# Reading a Mixed Surface: A Nanobody Against a DUF4325 Domain

How does a small binding domain hold a surface that is greasy in one place and charged in the next? The target here is a DUF4325 domain-containing protein from Alphaproteobacteria, and the chain shown may be only one domain of it. Its site offers apolar side chains (L36, L40, L72, V106, I107), acids (E70, E75, E76) and a basic residue, R69, with the small residues G71 and S73 in a loop between them. A binder has to bury the first group without leaving the charges poorly matched.

Target sequence: MDAVVNIAKDFSEFPFGRYESHGPFNGARFRNEKLLPLLLNGQSVLVDLSDARGLAASFLEEAFGGLVREGLSVEELRRLLKVVSNTDSSLVSEVWFYIEDAAKAVIH

The binder is a nanobody, a single antibody domain that makes contact mainly through three loops, CDR1 to CDR3. Its residues are numbered sequentially along the chain shown.

Starting nanobody: QVQLVESGGGLVQPGGRLRLSCAASGFGNLLGLVQWYRQSPGTERELVAAIYWREGTTDYGDSVKGRFTISRDNAKTTVYLEMNSLKPEDTATYYCSARKLGKEYWGRGTQVTVSS

Backbone model:
């Protein structure tokens, strides 16, 4: 059974940036507070991107690519992580691109 | 307290072998990606090998692929780097690193010297 995390409802309607220096509702904070506690315990997570505004590349890459840097492999994330958006389905593909791209950088 | 401690370095002849250890403590259930780096004086650090702690998946830099093996011992919370067919160019200080919630931690390093 998936834990559901809705960015707009559970975090911010206006997430922005990577780090605290960029603002309070940043990608690293979302990852650390909303994703890692669940995923590192083996809990399946559905992240709903619907209705959050301005989901920029920097936010998404830090939140999701950063999962790989924290030690969740792509294979593990394919099992545990689902991402949906009923407002912009291209964001789902973008998230998985960042995850896979971060995995290439682990050694290279 | 978060800590990484390397050991097992030493002086070996070319073609020799060594096993390095990286003992991790203070990570709880957050130990994830553990990486070995190496650095010679006057050079940038080189990423040598990586292991995903939970999955056991590994990867290697091109210069060491086929000669080095990274592995883990869950009971000891320790990562190993087995180094075979050592060459003089493998001479370096070897460091392990890992992240905890975005913060990167490093050991103090262990010296490997490959010389005839």
């Amino acid at each position: 059974m998936d834990a559901v995390v809705n960015i707009a409802k559970d975090f911010s309607e206006f997430p922005f940036g990577r780090y605290e220096s960029h603002g309070p509702f940043n990608g690293a904070r979302f990852r650390n507070e909303k994703l890692l506690p669940l995923l590192l315990n083996g809990q399946s997570v559905l992240v709903d991107l619907s209705d959050a505004r301005g989901l920029a590349a920097s936010f998404l890459e830090e939140a999701f690519g950063g999962l790989v840097r924290e030690g969740l492999s792509v294979e593990e994330l394919r099992r545990l992580l689902k991402v949906v958006s009923n407002t912009d389905s291209s964001l789902v593909s973008e998230v998985w691109f960042y995850i896979e791209d971060a995995a290439k950088a682990v050694i290279h | 307290q978060v800590q990484l401690v390397e050991s097992g370095g030493g002086l070996v002849q070319p073609g020799g072998r060594l096993r390095l250890s990286c003992a991790a403590s203070g990570f709880g259930n957050l130990l994830g990606l553990v990486q070995w780096y190496r650095q010679s004086p006057g050079t940038e650090r080189e990423l040598v090998a990586a292991i995903y702690w939970r999955e056991g998946t590994t990867d290697y830099g091109d210069s060491v692929k086929g000669r080095f093996t990274i592995s883990r011992d869950n009971a000891k919370t320790t990562v190993y780097l087995e180094m075979n067919s050592l060459k003089p160019e493998d001479t370096a200080t070897y460091y392990c690193s890992a992240r905890k919630l975005g913060k990167e931690y490093w050991g103090r390093g262990t010296q490997v010297t490959v010389s005839s």

Every structure here is a model, and every verdict on whether a swap helps, hurts or leaves binding unchanged comes from calculation, not from an experiment. Each variant is compared with the parent sequence, meaning the best design so far.

## 1. G32S and Y52N

G32, in CDR1, lies near the target's E70 and G71 with hardly any contact. Y52, in CDR2, rests its ring on G71, L72 and S73. This variant gives both positions small polar side chains. The pair is computed to be strongly unfavorable, and the parent sequence stands. Neither new residue can be placed reliably in the model. Asparagine lacks the aromatic surface of Y52, which may contribute, but the two swaps cannot be separated.

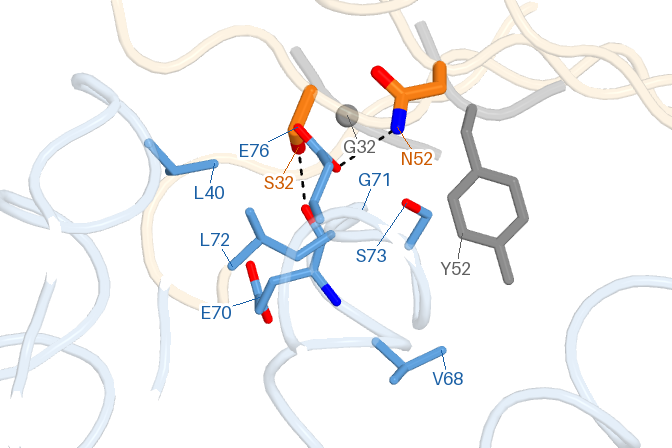
Y52N and G32S near the target's G71, L72 and S73, with the old side chains gray, the new ones orange and the target's residues blue. Each close-up shows one of several predicted models, with close polar atoms joined by dashes; the text counts only contacts that most of the models share.

## 2. R99I and G102P

Both positions are in CDR3. R99 lies against the target's R69, while G102 uses its backbone to hydrogen-bond with E70. The variant puts a greasy side chain at 99 and a rigid one at 102. It ranks far lower in the predictions and is not kept. The model finds no dependable arrangement for it. Proline restricts the backbone just where the backbone makes the contact, a plausible cause, though R99I may share the blame.

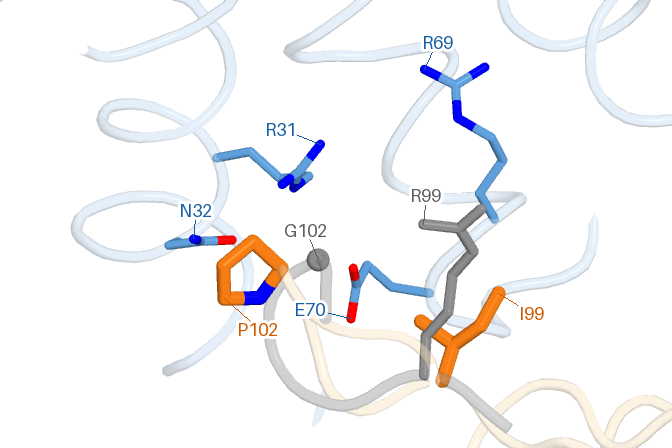
R99I and G102P laid onto the earlier design's pose, near the target's R69 and E70.

## 3. E55D

E55, in CDR2, packs on the target's E76 despite their like charges, and it forms a salt bridge with R79. The swap keeps the acid but shortens it. E55D is a better predicted binder and joins the parent sequence. D55 gives up R79 and hydrogen-bonds to S73 instead, while the binder's R54 now packs on L72. The shorter acid probably suits S73 better, although it still sits close to the like charges of E75 and E76.

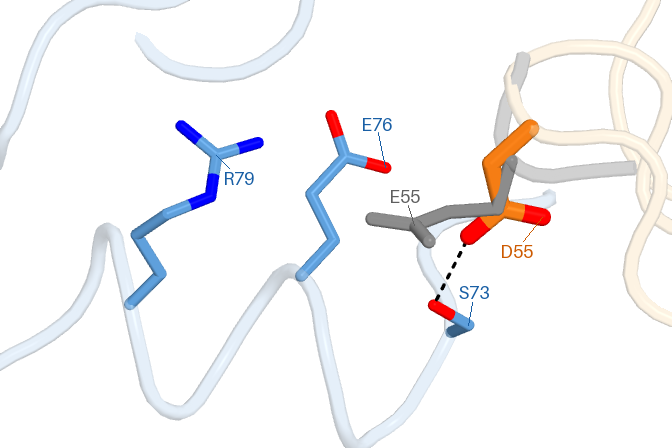
E55D beside the target's S73, E76 and R79.

## 4. G32A

Here G32 is changed alone, and by the smallest step available: a single methyl group next to the target's E70 and G71. The calculation strongly disfavors it, so glycine stays. A32 does pack on G71, and the binder's R99 gains a salt bridge with E70. In exchange, R54 loses L72, R99 no longer packs on R69, and L101 no longer packs on N32. Even this little bulk seems to unsettle the neighboring loops.

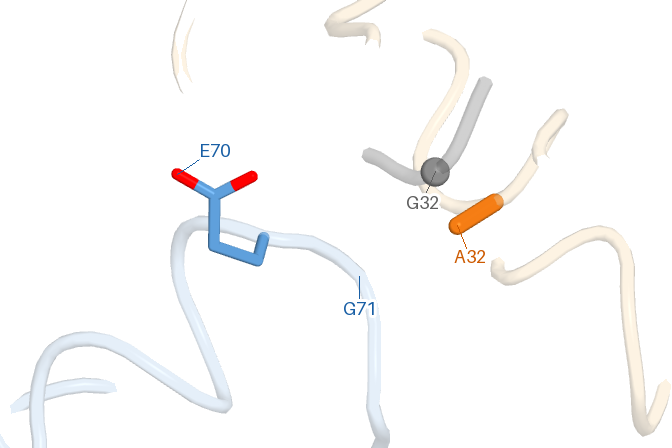
G32A beside the target's E70 and G71.

## 5. G102N

G102 offers only its backbone to the target's E70. Asparagine adds a polar side chain at that point. The variant is a poorer predicted binder, and the parent sequence is unchanged. The backbone hydrogen bond to E70 survives, and R99 even gains a salt bridge with the same residue. The listed contacts therefore do not explain the loss; the added side chain may simply fit poorly here.

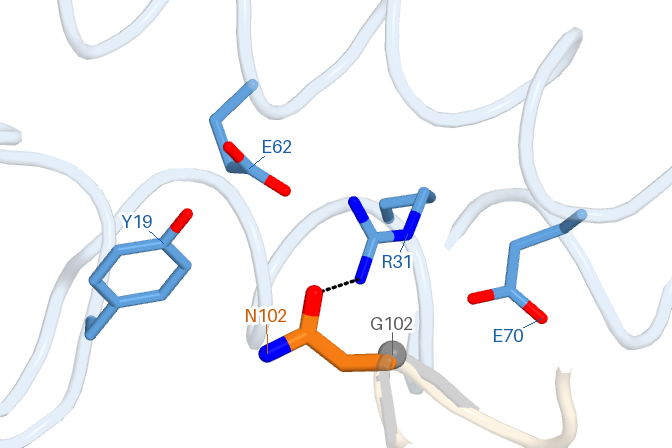
G102N near the target's R31 and E70.

## 6. L30A

L30, in CDR1, makes only slight contact with the target's L40 and E70. Alanine removes most of its greasy side chain. The computed result is neutral, about level with the parent sequence, and the swap is not carried forward. A30 touches the same two residues just as lightly. Nearby, N29 gains a hydrogen bond to N41, and D55 is no longer close to E76. A side chain that contributes so little can presumably be trimmed at little cost.

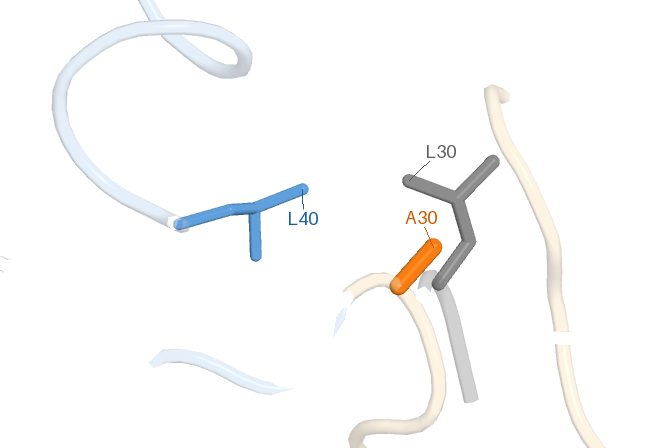
L30A beside the target's L40.

## 7. T57I and D59E

T57 has no steady contact with the target, while D59, also in CDR2, packs on I107. The variant makes position 57 greasy and lengthens the acid at 59. Together the swaps are computed to be favorable, and both enter the parent sequence. I57 now packs on the target's E75, and E59 keeps its place on I107. The new contact at 57 may help, but nothing here isolates either swap.

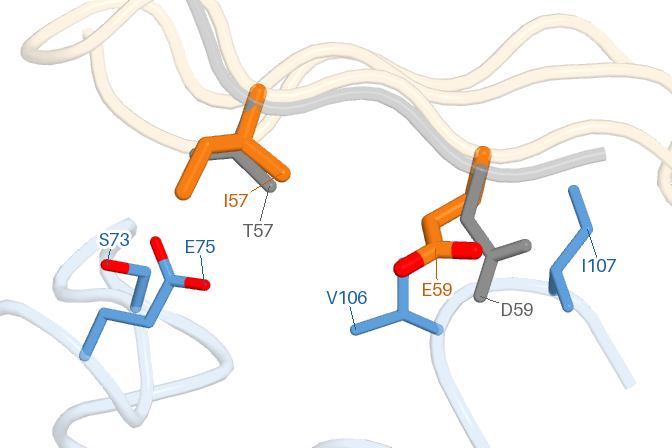
T57I and D59E near the target's E75 and I107.

## 8. Y52F

Y52 lies across the target's G71, L72 and S73. Phenylalanine keeps the ring and drops only the hydroxyl. This variant ranks lower in the predictions, so tyrosine remains. F52 covers the same three residues and adds V68, yet R54 loses its packing on L72. More greasy contact is evidently not enough; the polar hydroxyl of tyrosine may matter at this partly polar spot.

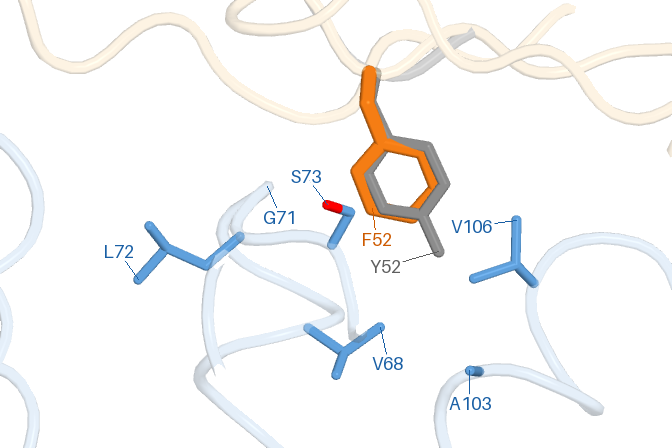
Y52F among the target's V68, G71, L72 and S73.

## 9. L30F and G32E

This variant alters two CDR1 positions that both sit lightly against the target: L30 near L40 and E70, and G32 near E70 and G71. One gains an aromatic ring, the other an acid. The pair is heavily disfavored by the calculation and is dropped. The model gives no trustworthy placement. An acid at 32 would sit near the like charge of E70, but the uncharged G32A also did badly, so charge is unlikely to be the whole story.

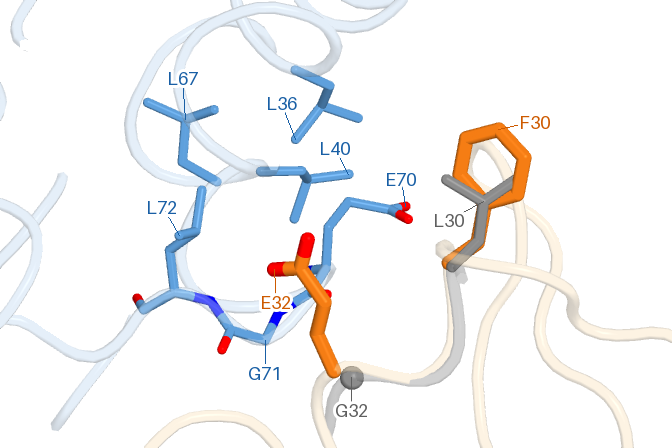
L30F and G32E laid onto the earlier design's pose, near the target's L40, E70 and G71.

## 10. L101W

L101, in CDR3, packs on the target's N32 and hydrogen-bonds to E70 through its backbone. Tryptophan is much larger and also aromatic. The variant is computed to be unfavorable, and leucine stays. Yet W101 keeps both contacts, reaches L36 and adds a backbone hydrogen bond to N32. The contacts do not account for the result; the bulk may carry a cost that they do not show.

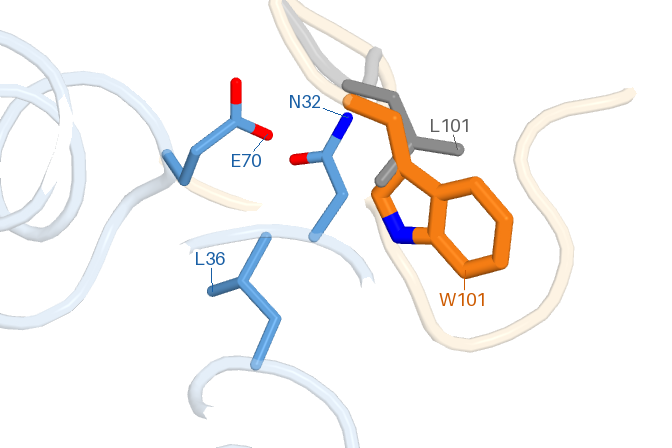
L101W beside the target's N32, L36 and E70.

## 11. G102H

Position 102 returns, this time with histidine's bulky ring in place of glycine, whose backbone bonds to the target's E70. H102 is a far poorer predicted binder, and glycine is retained. Again the backbone hydrogen bond persists and R99 gains a salt bridge with E70, but the framework residue L47 loses V106. As with G102N, the likeliest objection is to having a side chain here at all.

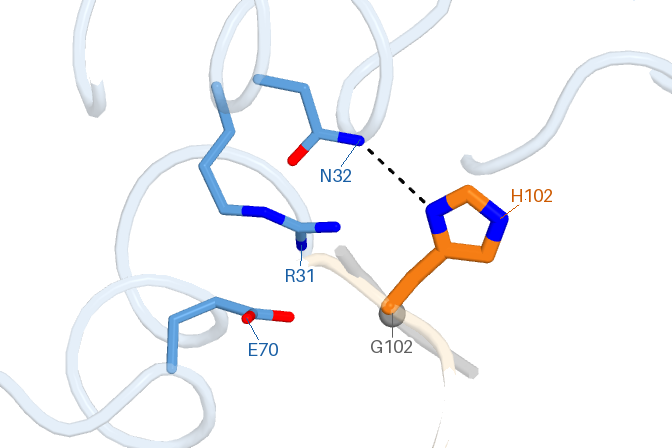
G102H near the target's R31, N32 and E70.

## 12. Y52T

Y52 still packs on the target's G71, L72 and S73. Threonine retains a hydroxyl but has no ring. The calculation puts this variant far below the parent sequence, which stays as it is. T52 reaches only G71. CDR1 moves toward N41 and L40, while L33, Q35 and L47 all lose their contacts with V106. Read with Y52F, this suggests that the ring and the hydroxyl both count.

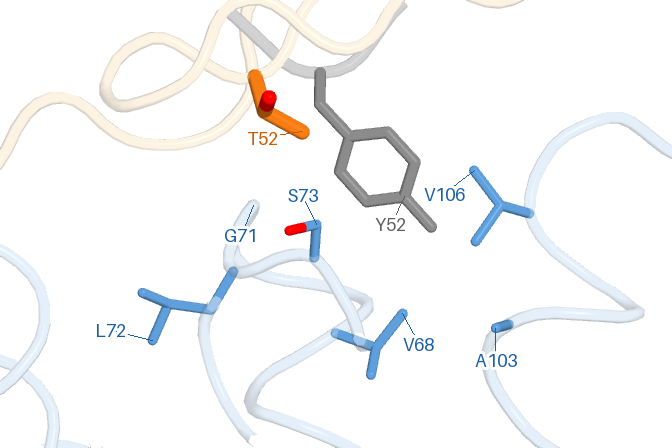
Y52T among the target's G71, L72, S73 and V106.

## 13. L33N

L33, in CDR1, packs on the target's V106, one greasy side chain against another. Asparagine is of similar size but polar. The swap is strongly unfavorable by computation and is not adopted. No reliable pose emerges, so there are no new contacts to read. A polar amide is a poor partner for valine, which is probably the root of the problem.

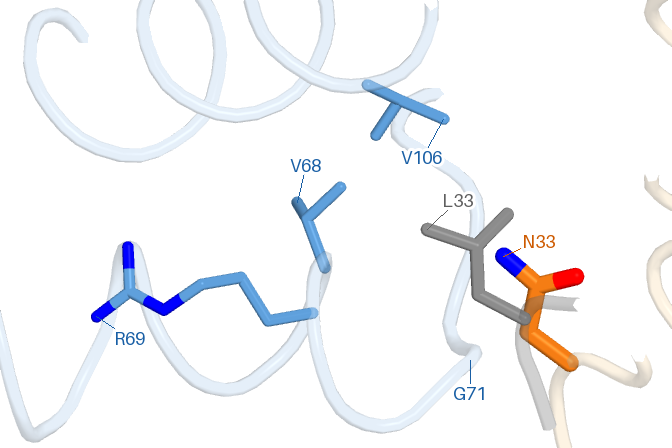
L33N near the target's V68, G71 and V106.

## 14. R54T

In the parent sequence R54, in CDR2, does several jobs: it forms a salt bridge with the target's E76, hydrogen-bonds to the backbone of L40, and packs on L40 and L72. Threonine is short and uncharged. The variant ranks far lower in the predictions, and arginine stays. T54 manages hydrogen bonds to E76 and the backbone of G71, but L47 loses V106. Losing the positive charge and long reach is the likely cost.

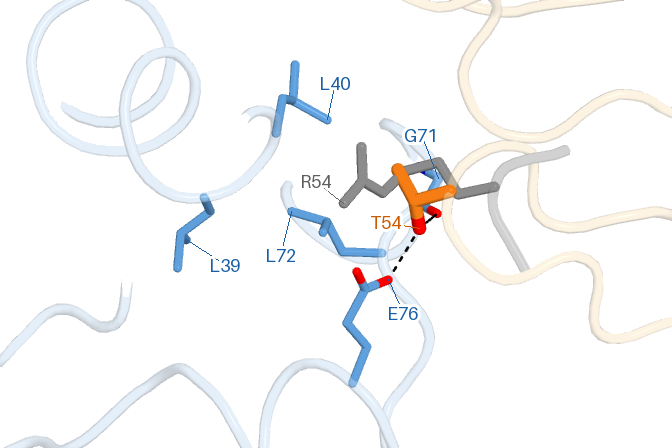
R54T near the target's L40, G71, L72 and E76.

## 15. L30I and Y52R

L30 grazes the target's L40 and E70, and Y52 packs on G71, L72 and S73. The first swap only reshapes a greasy side chain; the second replaces an aromatic ring with a long positive charge. Together they are a much poorer predicted binder, and neither is kept. The model cannot settle on a pose. Arginine has no aromatic ring to lay on the loop, a plausible reason, but the test does not separate the two swaps.

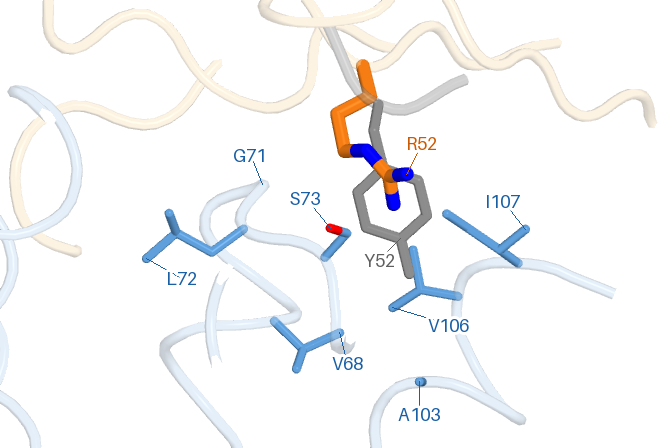
Y52R among the target's G71, L72, S73 and V106.

## 16. W53V

W53, in CDR2, makes no steady contact with the target. Valine is far smaller and not aromatic. The swap is favored by the calculation and becomes part of the parent sequence. V53 touches nothing on the target either, and L47 even loses its packing on V106. The contacts leave the gain unexplained.

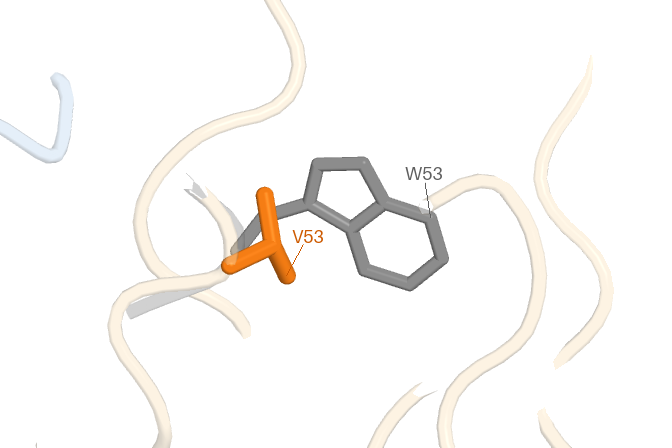
W53V, with no target residue close enough to be drawn.

## 17. L101W

The leucine-to-tryptophan swap returns on a parent sequence that now carries V53. L101 still packs on the target's N32 and bonds to E70 through its backbone. This time the variant is computed to be neutral, and leucine is kept. W101 makes the contacts seen before and adds P37. Extra aromatic surface again brings no predicted gain, and the contacts do not show why the penalty has faded.

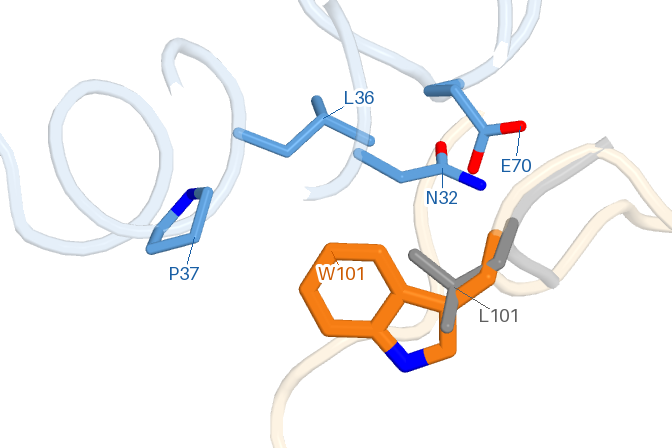
L101W beside the target's N32, L36, P37 and E70.

## The final design

The best predicted binder carries E55D, T57I, D59E and W53V, and it ranks far above the starting nanobody. Its modelled interface is confident.

Final nanobody: QVQLVESGGGLVQPGGRLRLSCAASGFGNLLGLVQWYRQSPGTERELVAAIYVRDGITEYGDSVKGRFTISRDNAKTTVYLEMNSLKPEDTATYYCSARKLGKEYWGRGTQVTVSS

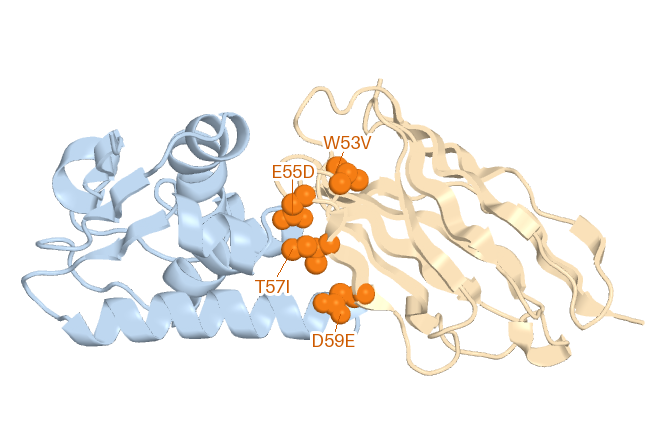
The whole final complex, with the target pale blue, the binder pale orange and the side chains that differ from the start shown as orange spheres.

## What this target wants from a binder

The predictions favor a CDR2 that combines an aromatic ring, a positive charge and a short acid. At 52, tyrosine suits G71, L72 and S73: phenylalanine does worse and threonine much worse, while asparagine and arginine failed only in pairs. At 54, a long, positive side chain serves E76, L40 and L72. At 55, aspartate is preferred to glutamate and reaches S73. Isoleucine at 57 and glutamate at 59 are favored as a pair, with their separate shares unknown. At 53, which has no target contact, valine is preferred to tryptophan.

Near V106, position 33 calls for a greasy side chain, not a polar amide. Q35, which bonds to the backbone of V106, and L47, which packs on I107 and H108 in the final model, were never varied.

Glycine is favored at 32 and 102. Alanine alone at 32 is costly, as are asparagine and histidine at 102; the other swaps at these positions failed in company. Leucine at 101 is sufficient, since tryptophan adds contacts but no predicted benefit. Position 30 tolerates alanine, while R99 was never tested alone.

The main things to avoid are bulk at the two glycines, loss of the ring at 52 or the charge at 54, and the assumption that more contacts mean stronger predicted binding.